# Side-chain swaps in a minibinder for a Bacteroidota response regulator

The target was a response regulator from Bacteroidota, or possibly one domain of it: MVEDNKINMMLAKTLLKKIIPHVIILEAENGIVGVEKYIQNTPDLILLDIQMPLMNGYEVTLEIRKINQNIPIIALTAGTIKGEKEKCLEVGMDDYISKPIDKDFFEKTIFKWLNQINKR

The starting minibinder had this sequence: SLHNMKYRIIVAYDADSGLSDRDMRRIRRAARRYLRENEGLDVEDEDDEDDDEEFDAEDLAFLATPAAQQQVRQKAMFLAAKLEVAAAQ

The two are predicted to dock like this:
């Protein structure tokens, strides 16, 4: 079970590097580190697993939205929990990507949100 | 033009715990129950439907392990601290 999360995240990182060859990927091993990295850096986009120990993806989003309403936050969701996608949007995430990750959908979603940053 | 941009992207996920999504839901539910029953703290939850589900035998077996209990205590401490900060405003 834990291998599926690692495989999806390895794929996500590989795809990000393909899309954005000079990308700086700031990895966080849980939600608390995710918030710390946000505070310590100037990230352009946050890709966020919902289920994480200590601070889950919903809690991370709520914390970040207290400071920044505009940064794209995209959830990685298993899609098997009732109401999870609706909850992601309710807490302030901008979009979601279902696991297992589909390459074309992932790339389209990342392009969508990064292009909006550039047009502002 | 994305090929020429230097974006900084946070990727946050559970890299180390070995916990499944179901395990993490079990821990969250247990931590919230602990706070309600032992501290009188009713922590708001984004997934309120989880509180209506009973712990089944597999849930209880998982939660009985020392590793799970440590995670429950850590989550409970985090939730209590978050509530304290909100109340201090």
């Amino acid at each position: 079970m834990v291998e599926d999360n690692k495989i999806n995240m390895m794929l996500a990182k590989t795809l990000l590097k393909k899309i954005i060859p000079h990308v700086i990927i700031l990895e966080a091993e849980n939600g608390i580190v995710g918030v710390e990295k946000y505070i310590q850096n100037t990230p352009d986009l946050i890709l966020l697993d919902i289920q994480m120990p200590l601070m889950n993806g919903y809690e991370v989003t709520l914390e970040i939205r207290k400071i920044n309403q505009n940064i794209p936050i995209i959830a990685l969701t298993a899609g098997t929990i009732k109401g999870e996608k609706e909850k992601c949007l309710e807490v302030g995430m901008d979009d979601y990507i279902s696991k297992p990750i589909d390459k074309d959908f992932f790339e389209k979603t990342i392009f969508k949100w990064l292009n909006q940053i550039n047009k502002r | 033009s994305l090929h020429n941009m230097k974006y900084r992207i946070i990727v946050a996920y559970d890299a180390d715990s070995g916990l499944s999504d179901r395990d993490m839901r079990r821990i969250r539910r247990a931590a919230r129950r602990y706070l309600r029953e032992n501290e009188g703290l009713d922590v708001e939850d984004e997934d309120d439907e989880d509180d209506d589900e009973e712990f089944d035998a597999e849930d209880l077996a998982f939660l009985a392990t020392p590793a799970a209990q440590q995670q429950v205590r850590q989550k409970a401490m985090f939730l209590a601290a978050k509530l304290e900060v909100a109340a201090a405003q």

All structures and outcomes here were computed rather than measured, and real binding may differ from these predictions.

## V11I and D21E

The paired swaps V11I and D21E were predicted to be tolerated, and the starting design remained the current lead. On the binder's strand, V11 had touched target I25; isoleucine also reached target K13, L16 and L47, keeping the backbone hydrogen bonds to L26 and A28. In the binder's first helix, E21 lay against target Q51 as the aspartate had. Both swaps preserved the original chemistry, and the added packing brought no net gain.

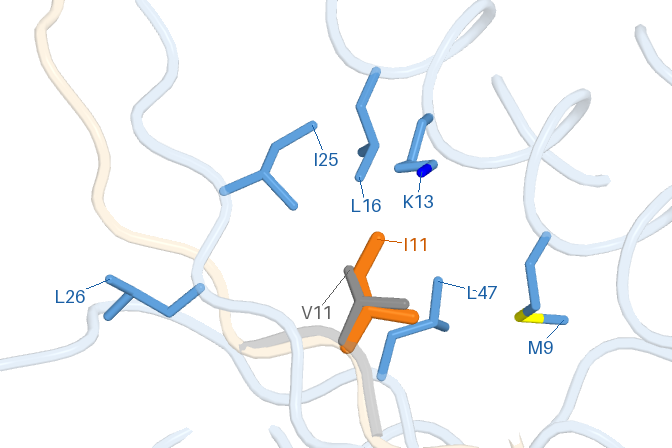
Binder swap V11I is shown with the old side chain gray, the new one orange, and target residues including K13, L16, I25 and L47 blue. Here and below, any dashes link polar atoms that lie close in one sampled model; some don't hold up in repeat predictions, and the text doesn't count them.

## V11F

V11F came out level with the starting design in the prediction and was not kept. The ring reached target M9, A12, K13, L47 and L76, a largely nonpolar group. However, the binder shifted and lost contact with target E29 and Q51, which may have offset the new packing.

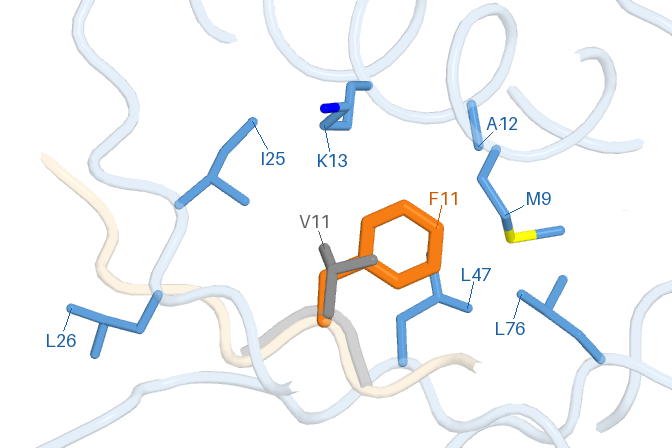
Binder swap V11F is shown among target M9, A12, K13, I25, L47 and L76.

## S17Y

The loop swap S17Y made no appreciable difference to the prediction, so the lead stood. Serine had only grazed target P53, whereas tyrosine lay against target V2, E3 and N5 and made a backbone hydrogen bond with N5. As the pose moved, the binder's first helix gave up target Q51 and M52 and met I7, apparently an even trade.

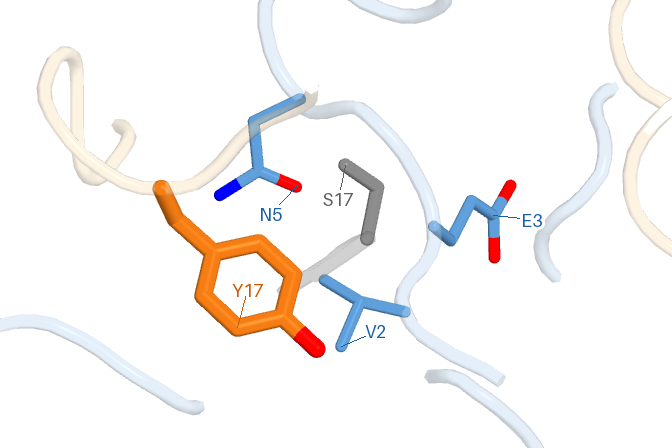
Binder swap S17Y is shown near target V2, E3 and N5, with the old binder laid onto the new pose.

## V11G and Q71A

Together, V11G and Q71A were predicted to be damaging and were dropped. Binder V11 had sat within the strand pairing, while Q71, in the fourth helix, had scarcely reached target P53. The variant could not be placed reliably on the target. Glycine removes packing and makes a strand more flexible, a plausible cause, although neither swap was tested alone.

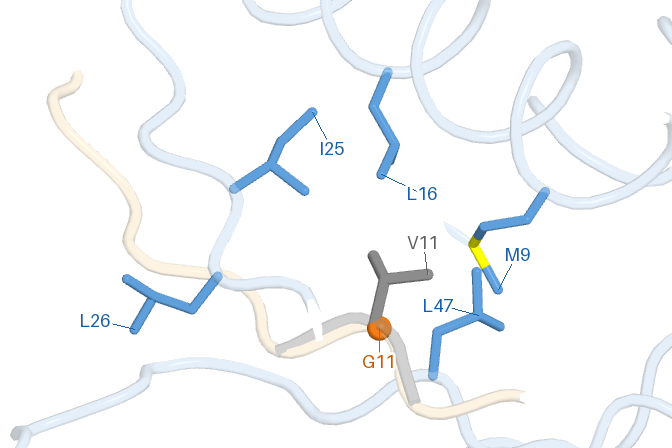
Binder swap V11G is shown with target M9, L16, I25, L26 and L47.

## Y7F and D47Y

The variant carrying Y7F and D47Y came out neither ahead nor behind in the prediction, leaving the lead unchanged. At binder loop position 7, phenylalanine kept the packing against target I20, D44 and L114 but lost the hydrogen bond to N118. In another binder loop, D47 had brushed target K87; tyrosine settled against target Y58, K87 and V91. The effects may have cancelled, or both may have been small.

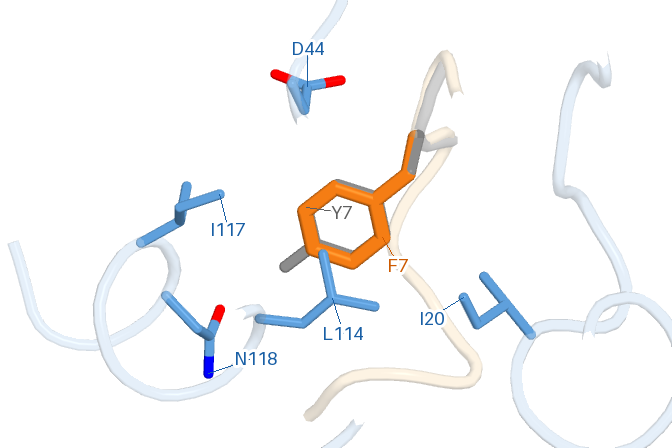
Binder swap Y7F is shown with target I20, D44, L114 and N118.

## V11K and K75E

Combining V11K with K75E put the variant behind in the prediction, and neither was kept. No dependable pose emerged, so only the old contacts offered clues. Lysine introduced a charge where binder V11 had met the nonpolar target I25, and glutamate reversed the charge of binder K75, which had formed a salt bridge with target E59. Either change could have been responsible.

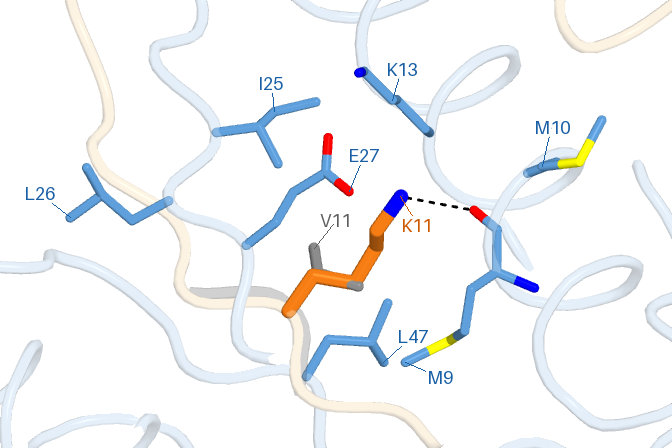
Binder swap V11K is shown with target M9, K13, I25, E27 and L47.

## K82H

K82H, in the fourth helix, was predicted to be tolerated but did not displace the lead. Lysine had made only glancing contact with target E59 and E63, and histidine rested against E63. In this pose the position appeared to contribute little.

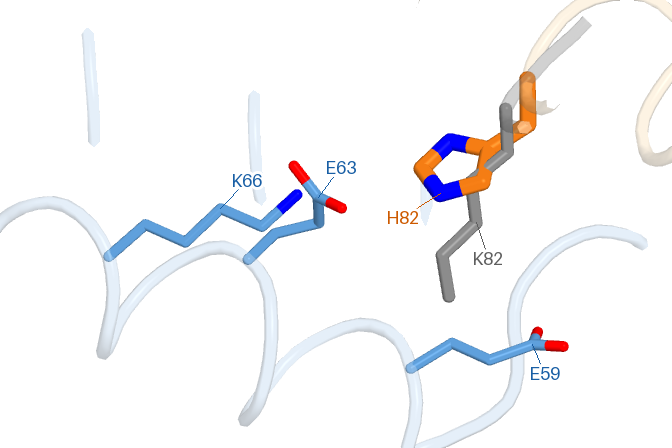
Binder swap K82H is shown near target E59, E63 and K66.

## Q71N

Q71N came out ahead in the prediction and became the current lead. Glutamine had hardly engaged target P53. Asparagine, shorter by one methylene, packed against target E3 and I7 and hydrogen-bonded to the backbone of D4.

The pose shifted as well. Binder D14 and S17 gained hydrogen bonds to target N5 and D4, respectively, and binder V11 reached target L47, while contacts with target E29 and Q51 disappeared. The benefit probably came from this broader engagement of the target's N-terminal segment as well as from the amide itself.

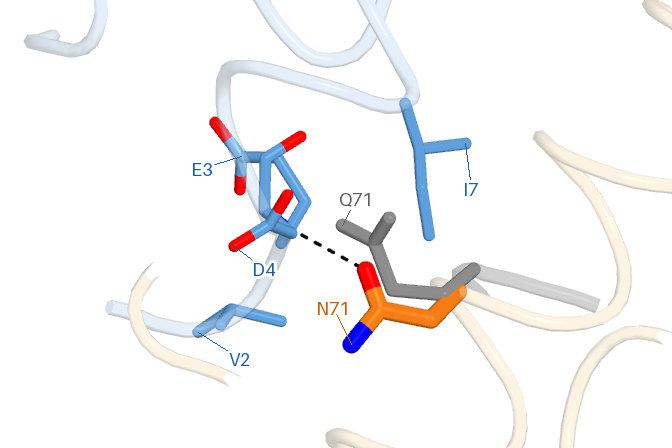
Binder swap Q71N is shown with target V2, E3, D4 and I7, with the old binder laid onto the new pose.

## V85E

On the new lead, V85E was predicted to be damaging, so valine stayed. From the fourth helix, it had packed against target K17 and K18. A glutamate might have been expected to pair with those lysines, but the pose changed and left it near the like charge of target E63. Binder S17 and G18 also lost their hydrogen bonds to target D4. Lysine has a long hydrocarbon stem, which may explain why a nonpolar neighbour suited this site.

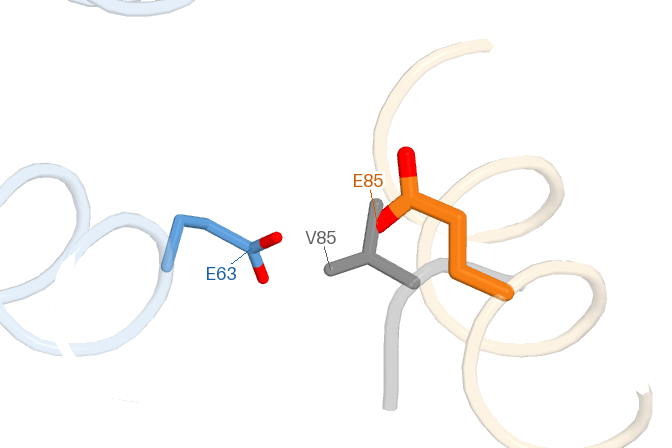
Binder swap V85E is shown near target E63, with the old binder laid onto the new pose.

## Y7F and V11F

Made together, Y7F and V11F were predicted to be advantageous, and both joined Q71N in the current lead. Binder F11 kept valine's contacts with target I25 and L47 and added M9, A12, K13 and L76. Binder F7 preserved its ring packing without the hydrogen bond to target N118, and binder Y13 lost its hydrogen bond to target K13.

Fuller nonpolar packing around binder position 11 was a reasonable explanation. Yet V11F alone had been neutral in the starting design, so the gain may have depended on Y7F, on the pose that came with Q71N, or on both.

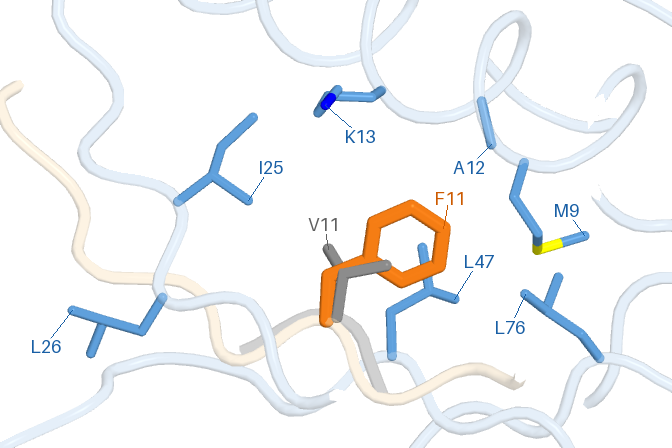
Binder swap V11F is shown with target M9, A12, K13, I25, L47 and L76.

## A67P

A67P fell far behind in the prediction and was discarded. Alanine had only skimmed target M1 and V2, and proline made no consistent contact, so direct packing explained little. Proline restricts the backbone and lacks an amide hydrogen, and it may have disturbed the fourth helix. The binder moved, losing its hydrogen bonds from D14 to target N5 and from S17 to target D4.

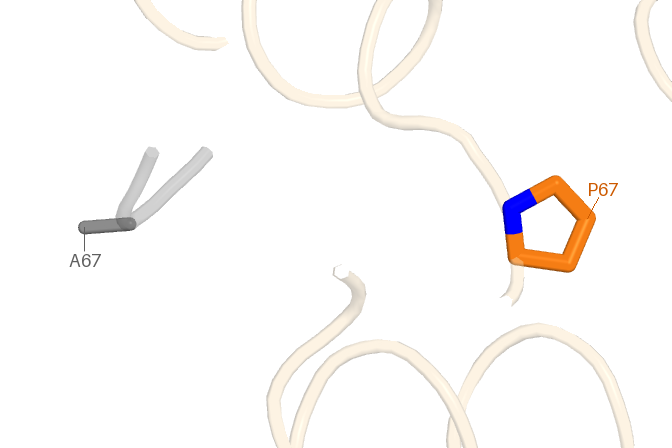
Binder swap A67P is shown with the old binder laid onto the new pose and no target residue close enough to draw.

## L19N

The loop swap L19N was predicted to be severely damaging, and leucine was retained. It had lain against target D4, whereas asparagine made only faint contact with target P53. Neighbouring binder residues S17 and G18 lost their hydrogen bonds to target D4, and binder M24 and N71 now met target L54. Leucine's nonpolar bulk may have held the loop in position for those bonds.

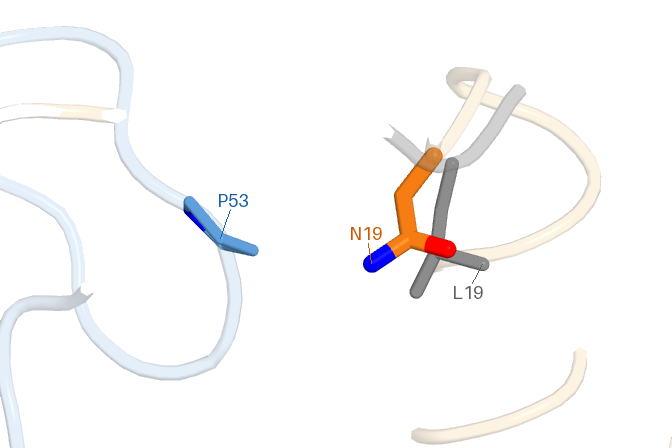
Binder swap L19N is shown near target P53, with the old binder laid onto the new pose.

## K75Y

With K75Y, the variant came out far ahead in the prediction and became the current lead. Binder K75 had paired with target E59 in the starting pose, but by this stage it merely grazed target I7. Tyrosine packed against both I7 and M10 on the target's first helix. A broad aromatic ring probably covered these nonpolar side chains better than a flexible, charged lysine could.

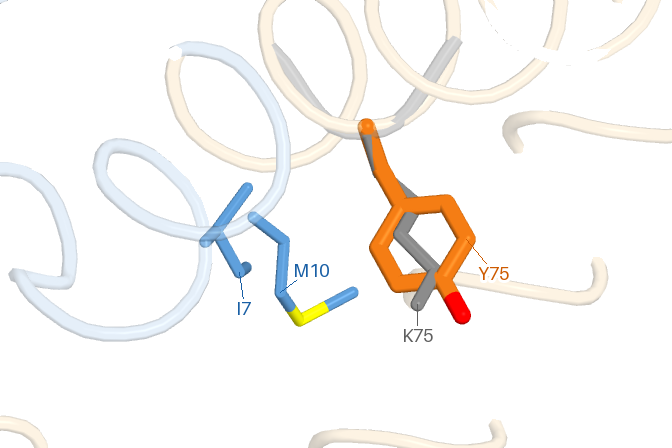
Binder swap K75Y is shown with target I7 and M10.

## F78Y

F78Y was tolerated in the prediction but not carried forward. From the fourth helix, either ring lay against target M10, L11 and T14, although the variant lost a contact between binder Q70 and target M1. The ring seemed to do the work, with little added by the hydroxyl.

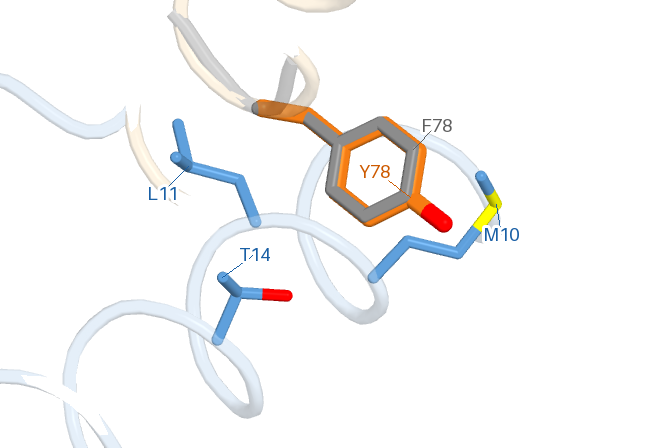
Binder swap F78Y is shown with target M10, L11 and T14.

## G18V

G18V left the prediction essentially unchanged, and the lead kept glycine. Both residues hydrogen-bonded to target D4 through the binder loop's backbone. Such a bond needs no particular side chain, which probably explained the tolerance.

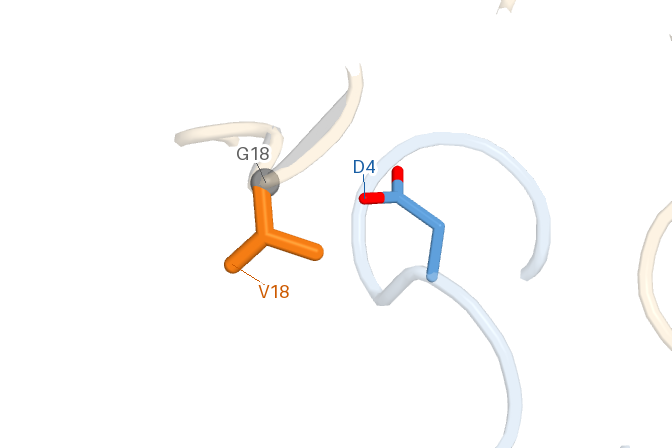
Binder swap G18V is shown beside target D4.

## D16F and Y75Q

The pair D16F and Y75Q came out far behind in the prediction and was rejected. Binder D16 had been at the edge of target N5 and K6; phenylalanine lay against target E29 instead, and neighbouring binder S17 lost its hold on target D4 and K6. Glutamine at binder position 75 gave up the packing on target I7 and M10 and found no stable replacement. That loss fitted the earlier value of tyrosine, but D16F may have shared the blame.

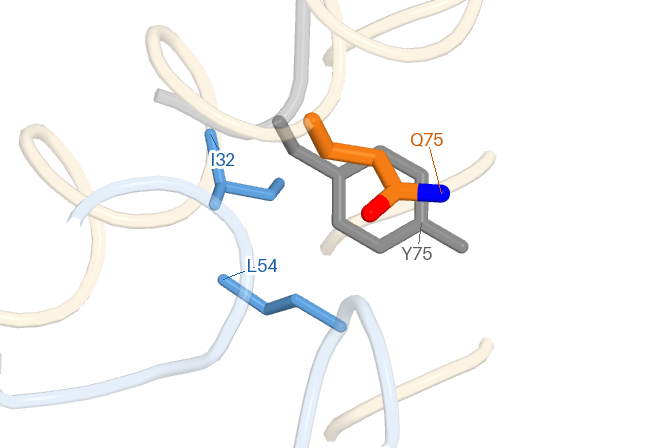
Binder swap Y75Q is shown with target I32 and L54, with the old binder laid onto the new pose.

## E84R

The charge reversal E84R was predicted to be damaging and was not adopted. Near the end of the fourth helix, glutamate had packed against target K18 and formed a salt bridge with it. Arginine put a positive charge beside that same lysine, most likely turning attraction into repulsion.

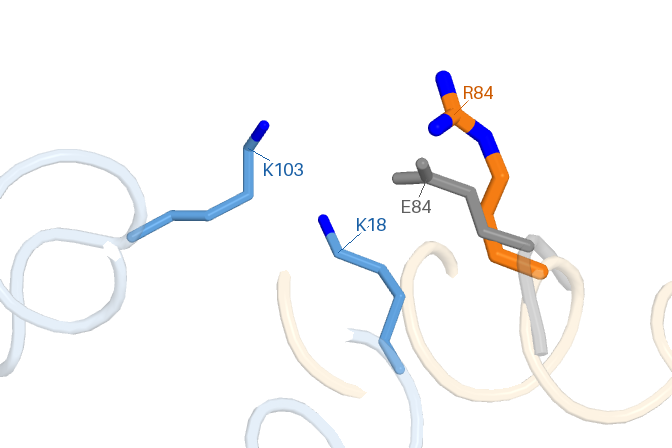
Binder swap E84R is shown with target K18 and K103.

## K6R and D16N

The loop swaps K6R and D16N came out about even with the current lead in the prediction, and neither was kept. Binder K6 had lightly touched target H22 and D44, and arginine added only a brush with I24. Binder D16 had skirted target N5 and K6, and asparagine skirted only the latter. Both positions seemed peripheral enough to accept conservative changes.

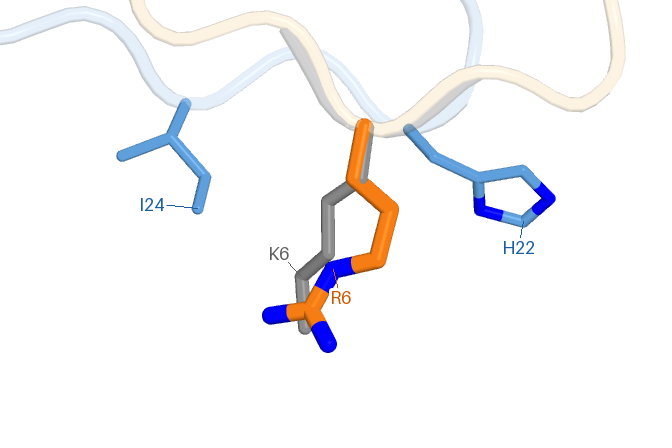
Binder swap K6R is shown near target H22 and I24.

## The design with Y7F, V11F, Q71N and K75Y

The best design overall carried Y7F, V11F, Q71N and K75Y. It came out far ahead of the starting design in the prediction, and its interface was modelled with confidence.

Its sequence was: SLHNMKFRIIFAYDADSGLSDRDMRRIRRAARRYLRENEGLDVEDEDDEDDDEEFDAEDLAFLATPAAQQNVRQYAMFLAAKLEVAAAQ

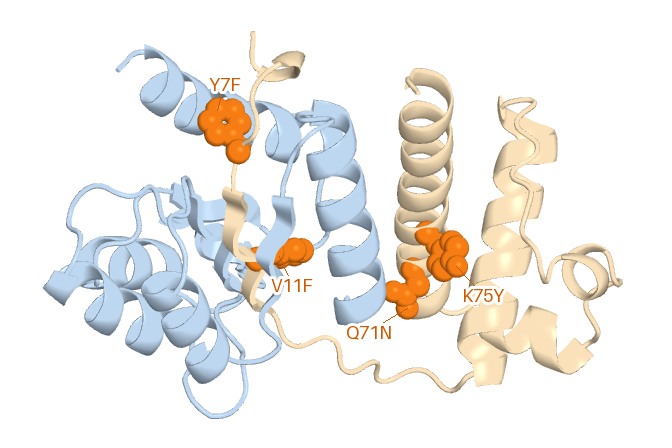
The final complex is shown with the target pale blue, the binder pale orange, and the side chains that differ from the start as orange spheres.

## What the predictions favored

The predictions favored a binder strand, running through positions 8 to 13 and extended by position 7, that paired its backbone with target I24 to A28 on one side and D44 to D49 on the other. Binder I9 and I10 supplied nonpolar packing, though neither was varied, and position 7 accepted either aromatic ring tried. Position 11 suited valine, isoleucine or phenylalanine, the last belonging to the best combination. Glycine and lysine there appeared only in damaging double swaps.

Along the target's N-terminal segment and first helix, the preferred partner was the binder's fourth helix. It called for asparagine at 71 to meet the backbone of target D4, tyrosine at 75 over target I7 and M10, and phenylalanine or tyrosine at 78 against target M10, L11 and T14. Further along, glutamate at 84 complemented target K18, and valine at 85 packed against target K17 and K18. In the binder loop that gripped target D4, leucine was favored at 19, while position 18 accepted glycine or valine.

The predictions argued against proline at binder position 67, asparagine at 19, a positive charge at 84 and a negative charge at 85. Extra contacts alone were often neutral. The favored designs kept the strand pairing and the loop's hydrogen bonds to target D4 while covering the nonpolar face of the target's first helix.